# Side-chain replacements in a minibinder against a DUF2505 protein

A leucine in a loop, flanked by a proline and an isoleucine, marked the binding site on a DUF2505 domain-containing protein from Actinomycetes. Its partner was a helical minibinder of 68 residues.

Target sequence: MMWGMRFRHELHYDAAPAAVFEMLADAAFREAACAAQDVISAEVTLERDGNGFTLSVDQEQRTDDLPSFARTFAGASTRAIQRETWTDTTGGTLQIDTPGKPSTLKGTITLRPEGSGTVEIVELEIKVKLPLIGGKLEHLLADKVTAGMDAEHGVGVEYLAGR

Starting binder: STPVEKFYELMGNYFNHPENPDRLAELLSEVDEDDVIAEIRAEGASEEDIEFFEKQIQMVRERIAEAQ

Structure prediction before any mutation:
């Protein structure tokens, strides 16, 4: 049996799936999304490949607003590396690594039509391998991921409106 | 501090201070592994949890050994 917490979050866009895919495959969008998340630094690498793309976002994240139980493990800042691999326009894999830390986040992103718009469905297994406190840290990570995705969504709404 | 709290301090140091293996060794000497196992079992830890705790202690030992 695997440790972890299951996570699901939906992001709704008033644009067709093809337009949402092209936004997600645009490095400028990903850079704007990072800027909206108030990170210390971010490096975006995106490569189009066939009908899909690969993405790497290497971020240094602030830890000064974390609750005390998390600060023991987070240090002065936390490096997070987000990787996505899309082999077509309908979805891809998502992984977020924190080098040197006991946490992993792995899952999928799916784009589905929703009326004339799109729902982006993010599903992750969030695992923090520490006895007892791991579950509490998993919930904290789920909240941080939700906040980051909601910031990205706000950028995405403006991006798609300005097309 | 409880046995598990000492273990958390050890692991926080392990994650955040790779440059200071002497402190890591000092913290490891303060962790009683049997006491941690007893505490996490009392709190409902599975055998997988205990195996991973032992693996984390081994990872700490390996880092200390590599620094010497």
């Amino acid at each position: 049996m695997m440790w972890g917490m299951r996570f699901r979050h939906e992001l709704h866009y008033d644009a067709a799936p093809a337009a949402v895919f092209e936004m997600l495959a645009d490095a400028a969008f990903r850079e704007a999304a990072c800027a909206a998340q108030d990170v210390i630094s971010a490096e975006v690498t995106l490569e189009r490949d066939g009908n899909g793309f690969t993405l790497s976002v290497d971020q240094e994240q602030r830890t000064d607003d974390l609750p005390s139980f998390a600060r023991t493990f987070a240090g002065a800042s936390t490096r997070a590396i987000q990787r996505e691999t899309w082999t077509d326009t309908t979805g891809g894999t998502l992984q977020i690594d924190t080098p040197g830390k006991p946490s992993t986040l792995k899952g999928t992103i799916t784009l589905r039509p929703e009326g004339s718009g799109t729902v982006e469905i993010v599903e992750l297994e969030i695992k923090v391998k520490l006895p007892l406190i791991g579950g509490k840290l998993e919930h904290l990570l789920a909240d941080k991921v939700t906040a980051g995705m909601d910031a990205e969504h706000g950028v995405g709404v403006e991006y798609l409106a300005g097309r | 501090s409880t046995p598990v709290e000492k273990f958390y301090e050890l692991m926080g140091n392990y994650f955040n201070h790779p440059e200071n293996p002497d402190r890591l060794a000092e913290l490891l000497s303060e962790v009683d592994e049997d006491d941690v196992i007893a505490e996490i079992r009392a709190e409902g830890a599975s055998e997988e949890d205990i195996e991973f705790f032992e693996k984390q202690i081994q990872m700490v030992r390996e880092r200390i050994a590599e620094a010497q």

All structures and rankings described here were computed, and no affinity was measured.

In the starting model, that leucine, target L132, lay against binder V4, I40 and E43. Binder F7 and Y8 met its neighbours, while F15 and N16 reached toward target F73 and nearby loops. From helix 4, binder E48, F52 and Q56 engaged the target's N-terminus and K129. Each mutant was made from, and compared with, the current lead, initially this design.

## 1. I40V

The I40V mutant ranked far worse than the starting design. Binder I40, in helix 3, had rested against target L132, and with valine the model could not place the binder reliably. Valine keeps the branching of isoleucine but is one carbon smaller, so it may have fallen short of the leucine.

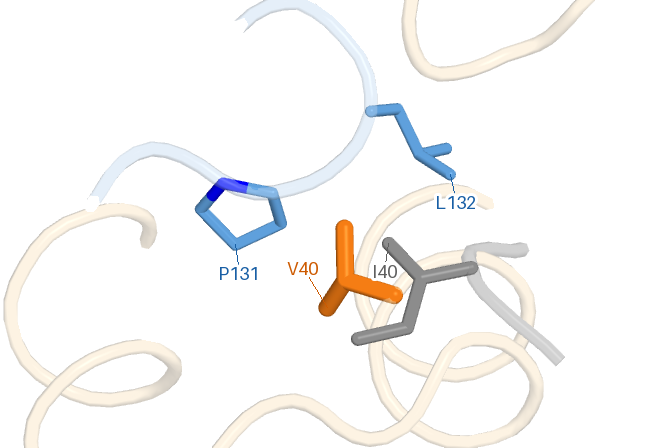
Binder I40V beside target P131 and L132, with the old side chain in gray, the new one in orange and target residues in blue. The close-ups each come from a single predicted structure, whose polar contacts are dashed; only those that persist from model to model count as bonds in the text.

## 2. Y8I

Y8I was predicted to weaken binding. From helix 1, the binder's tyrosine had packed against target F73 and I133 and hydrogen-bonded to the backbone of P131 and I133. The mutant's position was uncertain, but isoleucine has neither ring nor hydroxyl and probably could not fill both roles.

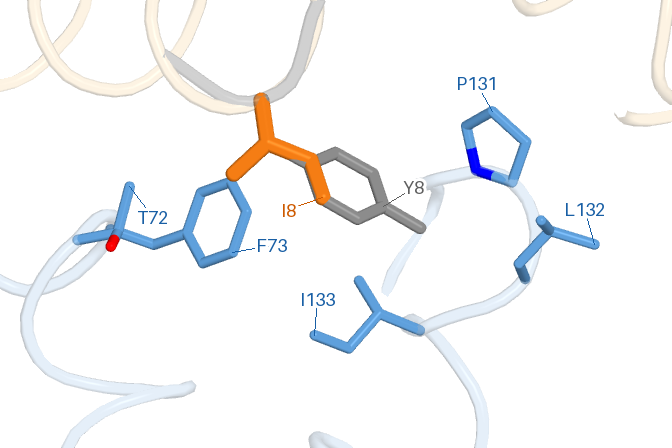
Binder Y8I, superimposed on the earlier design's pose, with target T72, F73 and P131 to I133.

## 3. F7A and N16Y

Together, F7A and N16Y made the design far less likely to bind, by the model. In helix 1, binder F7 had covered target P131, and binder N16 had hydrogen-bonded to the backbone of target T72 and G75. No dependable complex emerged. Lost nonpolar surface, added bulk or both could have been responsible.

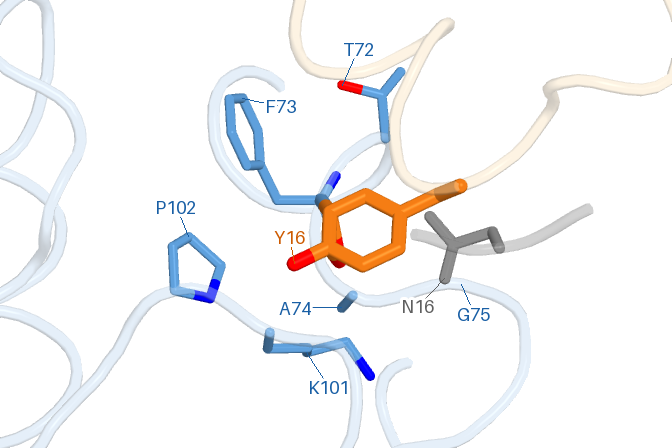
Binder N16Y near target T72 to G75, K101 and P102.

## 4. E43D

The E43D mutant was predicted to bind worse. Although charged at its tip, binder E43 in helix 3 had leaned on target L132, presumably through its methylene groups. Aspartate has one fewer and might bring its charge closer to the leucine, though the modelled complex was too uncertain to confirm this.

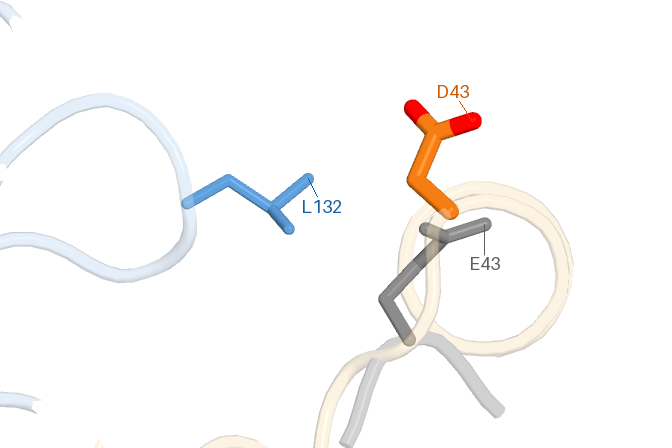
Binder E43D next to target L132.

## 5. F15L

F15L was predicted to be very harmful. Binder F15, in helix 1, had lain against target F73, K101 and P102, and the mutant found no convincing placement. In this starting sequence, the interface may have depended on the broad face of the ring.

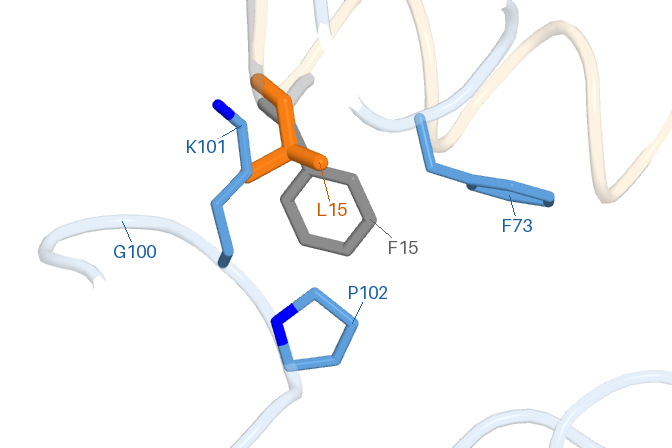
Binder F15L, overlaid on the earlier design's pose, with target F73, G100, K101 and P102.

## 6. I40L and A45G

The mutant carrying I40L and A45G ranked better and became the current lead. Binder L40 kept the contact with target L132, which G45, in a loop, now grazed; alanine had made no consistent contact. Binder D49 and F52 gained packing against target P131, while binder V4 left L132 and Q56 lost its bond to the target backbone. Glycine may have let the loop reposition helix 4, but the pairing left the credit unassigned.

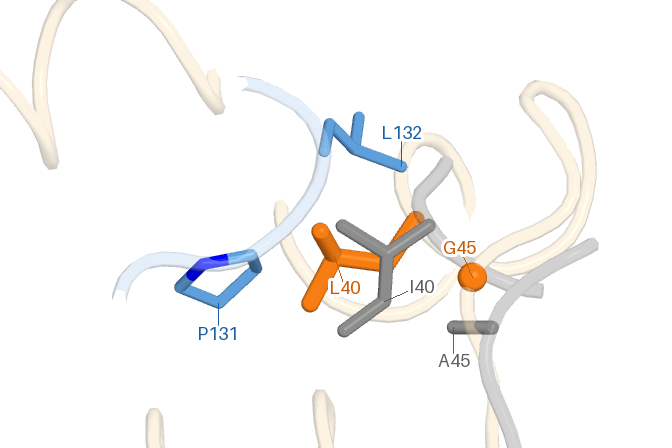
Binder I40L and A45G with target P131 and L132.

## 7. Y8L

Made in the new lead, Y8L was predicted to weaken binding greatly, and it gave no trustworthy complex. Like isoleucine, leucine cannot reproduce the tyrosine's hydrogen bonds to the backbone of target P131 and I133. Hydrophobic character alone seemed insufficient at binder position 8.

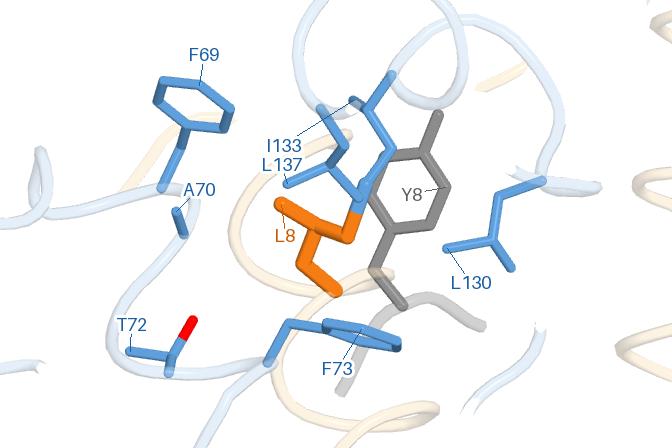
Binder Y8L among target residues including F69, F73, L130 and I133.

## 8. F52R

F52R was predicted to strengthen binding and was carried forward. In helix 4, arginine touched target W3, K129, L130 and P131, as phenylalanine had, presumably using its long aliphatic stem. Elsewhere, binder D49 gained a hydrogen bond to the backbone of target L132, binder M11 met target L130 and binder E48 met target M1, although N16 stopped packing against target G75. A more flexible side chain may have let its neighbours settle closer.

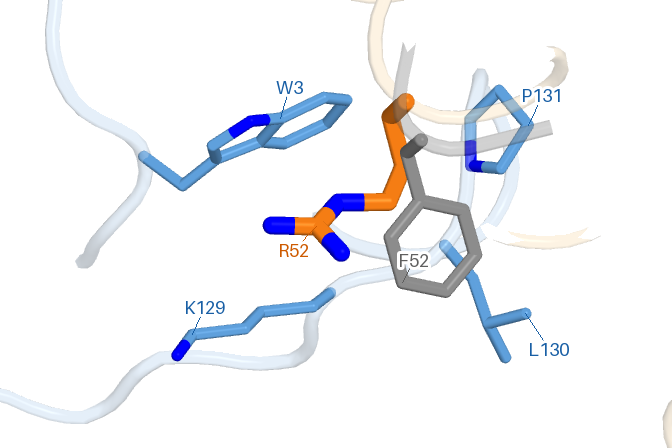
Binder F52R against target W3, K129, L130 and P131.

## 9. G45P and D49E

The combination of G45P and D49E ranked worse than the current lead. Binder P45, like glycine, only brushed target L132. Binder E49 kept the backbone hydrogen bond and spread its packing from target P131 to M2, W3 and L132, while binder E48 lost target M1. The broader contact did not explain the result; a stiffer loop or a crowded carboxylate might have been the cause.

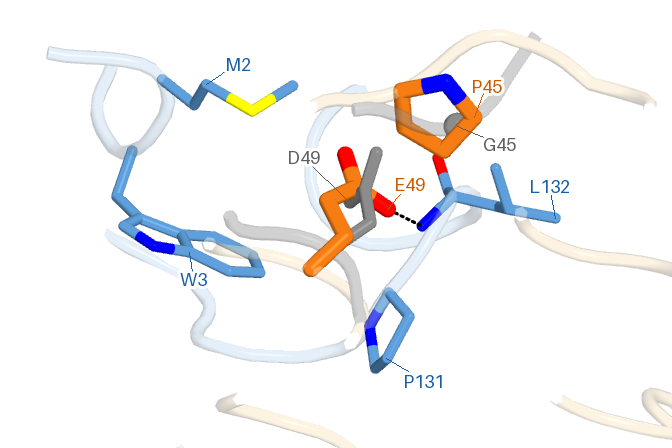
Binder G45P and D49E with target M2, W3, P131 and L132.

## 10. N16H

With N16H, the design was predicted to bind far worse. Binder N16 had hydrogen-bonded to target K101 in the current lead. Histidine instead bonded to the backbone of target F73, A74 and G75 and packed against these residues and K101, while binder E48 exchanged its contact with target M1 for a hydrogen bond to W3. These contacts gave no clear reason for the decline, though a ring may suit this spot less well than a small amide.

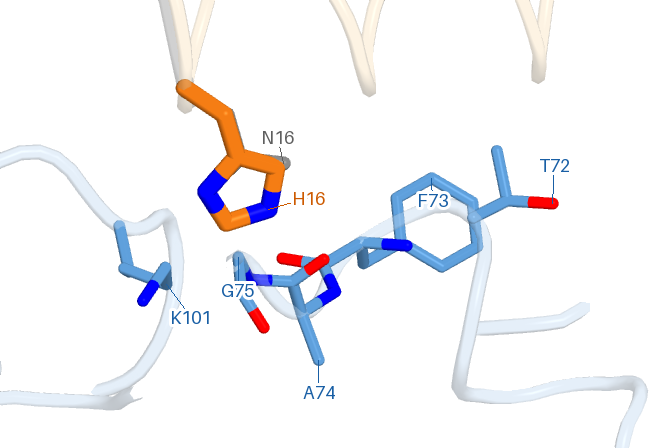
Binder N16H beside target T72 to G75 and K101.

## 11. Q56H

Q56H was predicted to be harmful. In the current lead, binder Q56 in helix 4 again hydrogen-bonded to the backbone of target K129. Histidine traded that bond for packing against target L130, which binder M11 no longer reached. The flexible amide was probably the better partner for this stretch of backbone.

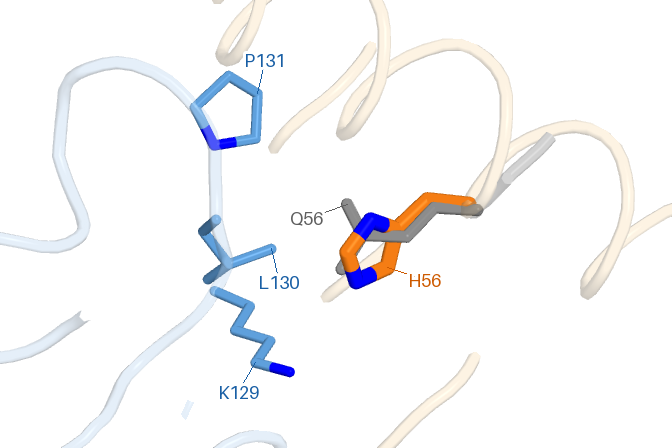
Binder Q56H near target K129, L130 and P131.

## 12. R52W

The R52W mutant ranked far worse. Binder R52 had fitted against target W3 and K129 to P131, whereas tryptophan left the binding geometry unresolved. Its rigid double ring may have been too large for a space that had accepted phenylalanine and arginine.

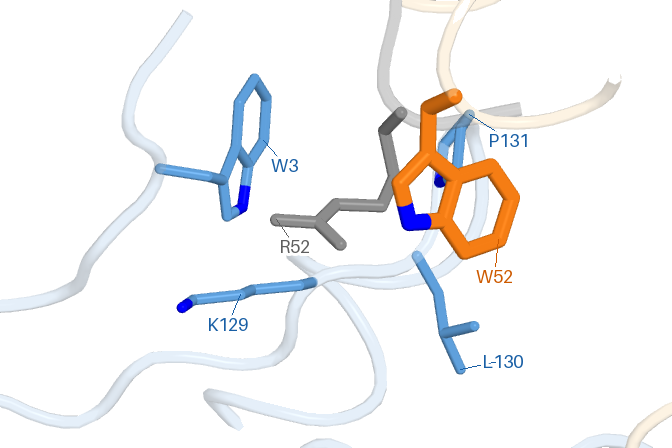
Binder R52W with target W3, K129, L130 and P131.

## 13. L40I

L40I, which restored the starting residue, was predicted to be helpful and gave the next lead. Leucine had touched target P131 and L132, and isoleucine touched only L132. Binder V4 regained that leucine, while binder M11 lost target L130. Isoleucine's shape apparently suited the position best, which suggested, without proving it, that A45G had supplied the gain in mutant 6.

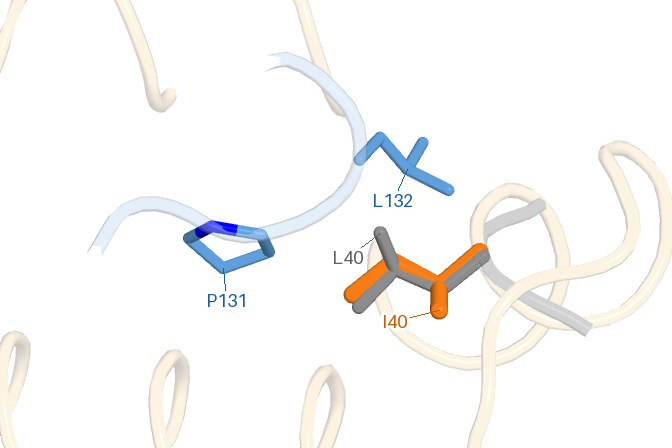
Binder L40I beside target P131 and L132.

## 14. R52I

By the model, R52I made the design more likely to bind, and this mutant became the current lead. Arginine had packed against target W3, K129 and P131, but with its positive charge close to that of K129. Isoleucine lay against target K129 and L130, and binder I40 gained contact with target P131. A compact nonpolar side chain plausibly removed the repulsion without restoring aromatic bulk.

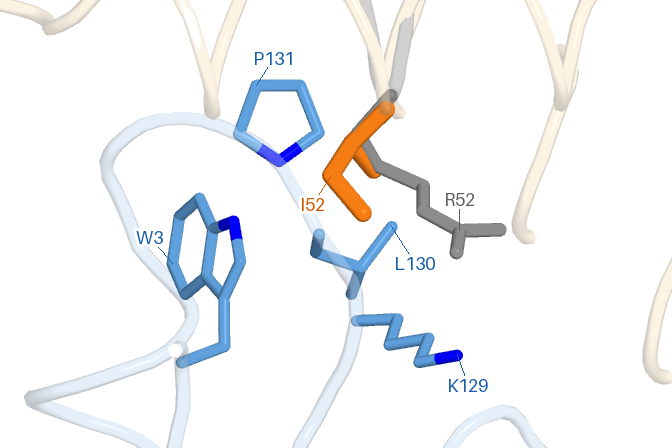
Binder R52I near target W3, K129, L130 and P131.

## 15. D49W

D49W was predicted to weaken binding. Tryptophan in helix 4 covered target W3 and L132 as well as P131, but gave up aspartate's hydrogen bond to the L132 backbone. Binder I52 also lost touch with target L130. The extra nonpolar surface apparently did not repay the loss of a short, well-placed polar group.

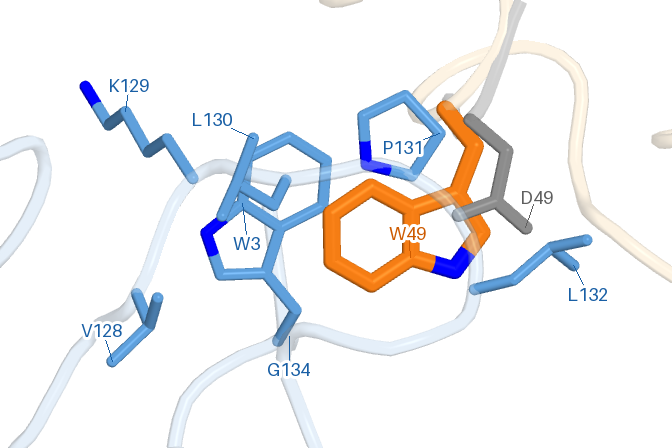
Binder D49W with target W3, V128 to L132 and G134.

## 16. F53Y

F53Y ranked about level with the current lead and was not retained. Either ring at this helix 4 position only skimmed target P131, so the added hydroxyl probably had little to gain or disturb.

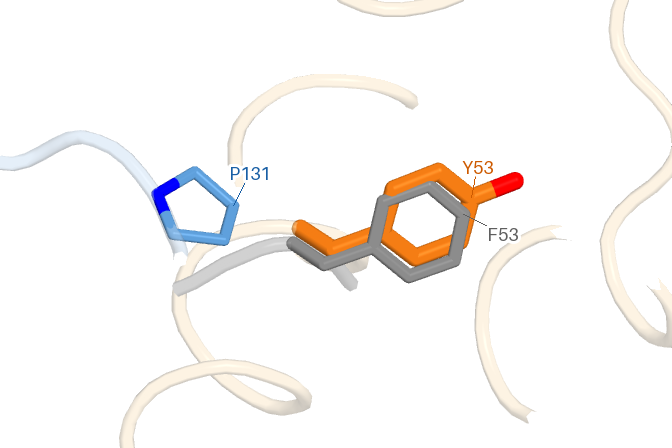
Binder F53Y near target P131.

## 17. G12T

The G12T mutant was predicted to bind much worse. Binder G12, in helix 1, had made only glancing contact with target T72 and F73. Threonine pressed against T72, and binder F15 lost its packing with target F73 and L130. The absence of a side chain seemed to be what let the helix approach closely.

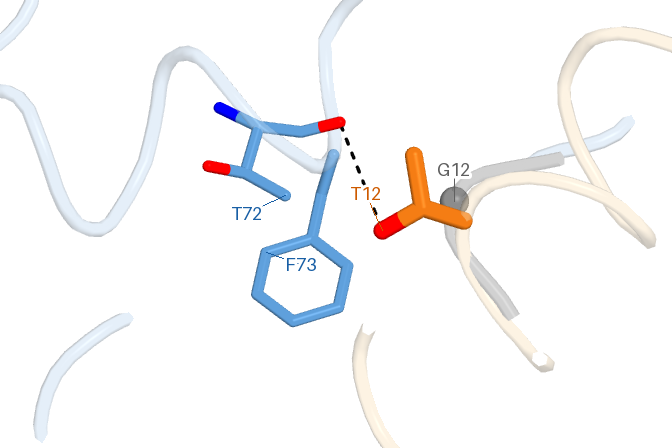
Binder G12T facing target T72 and F73.

## 18. F15L in a later background

This time F15L was predicted to be harmless, though it offered no gain and was not kept. Leucine preserved the binder's contacts with target F73, K101 and P102, losing only L130. The contrast with mutant 5 suggested that the intervening replacements had made the interface less reliant on this ring.

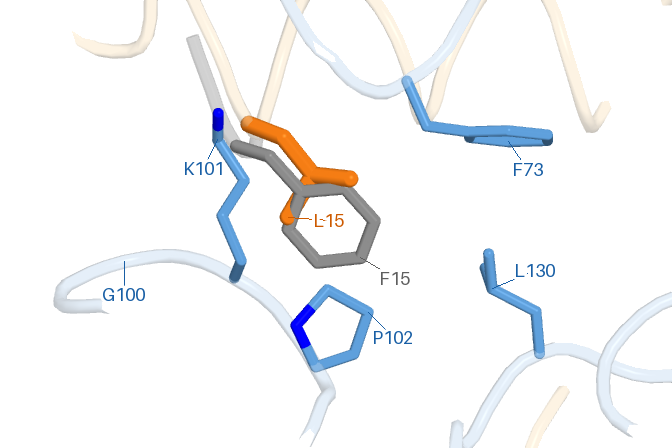
Binder F15L with target F73, G100 to P102 and L130.

## 19. Y8Q

Y8Q ranked worse than the current lead. Glutamine still touched target F73, but lost the packing against I133 and the hydrogen bonds to the P131 and I133 backbone. Binder I40 also slipped from target P131. Polarity without tyrosine's reach and ring appeared insufficient, just as hydrophobicity alone had.

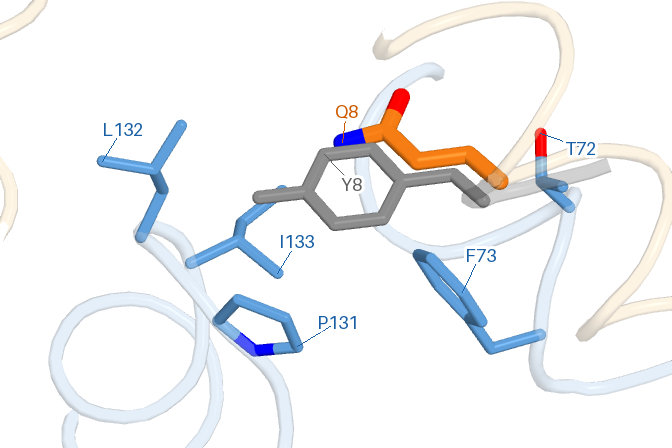
Binder Y8Q among target T72, F73 and P131 to I133.

## What the target wanted from a binder

Mutant 14 was the best design overall. It differed from the start only by A45G and F52I, yet ranked far better, and its interface was modelled with confidence.

Final binder: STPVEKFYELMGNYFNHPENPDRLAELLSEVDEDDVIAEIRAEGGSEEDIEIFEKQIQMVRERIAEAQ

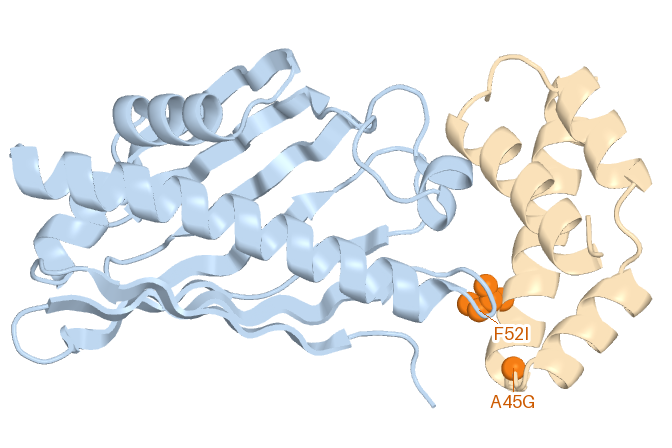
The final complex, with the target in pale blue, the binder in pale orange and side chains that differ from the start as orange spheres.

The predictions favored a binder that combined nonpolar packing around target K129 to I133 with hydrogen bonds to that segment's backbone. Binder Y8 did both, and every replacement for it ranked worse. Isoleucine was preferred at binder position 40, against target P131 and L132, and at position 52, against target K129 and L130. Binder V4, F7 and E43 added packing, while the polar side chains of D49 and Q56 bonded to the backbone. Glycine at position 45 was probably useful, although it was never tested alone.

Near target F73, the models favored glycine at binder position 12, a small amide at 16 and a hydrophobic residue at 15, where leucine matched phenylalanine only in the later background. They disfavored shorter side chains at 40 and 43, rings at 16, 49 and 56, and aromatic bulk at 52, where a neutral aliphatic residue also outranked a positive charge beside target K129. Touching more of the target did not by itself improve predicted binding.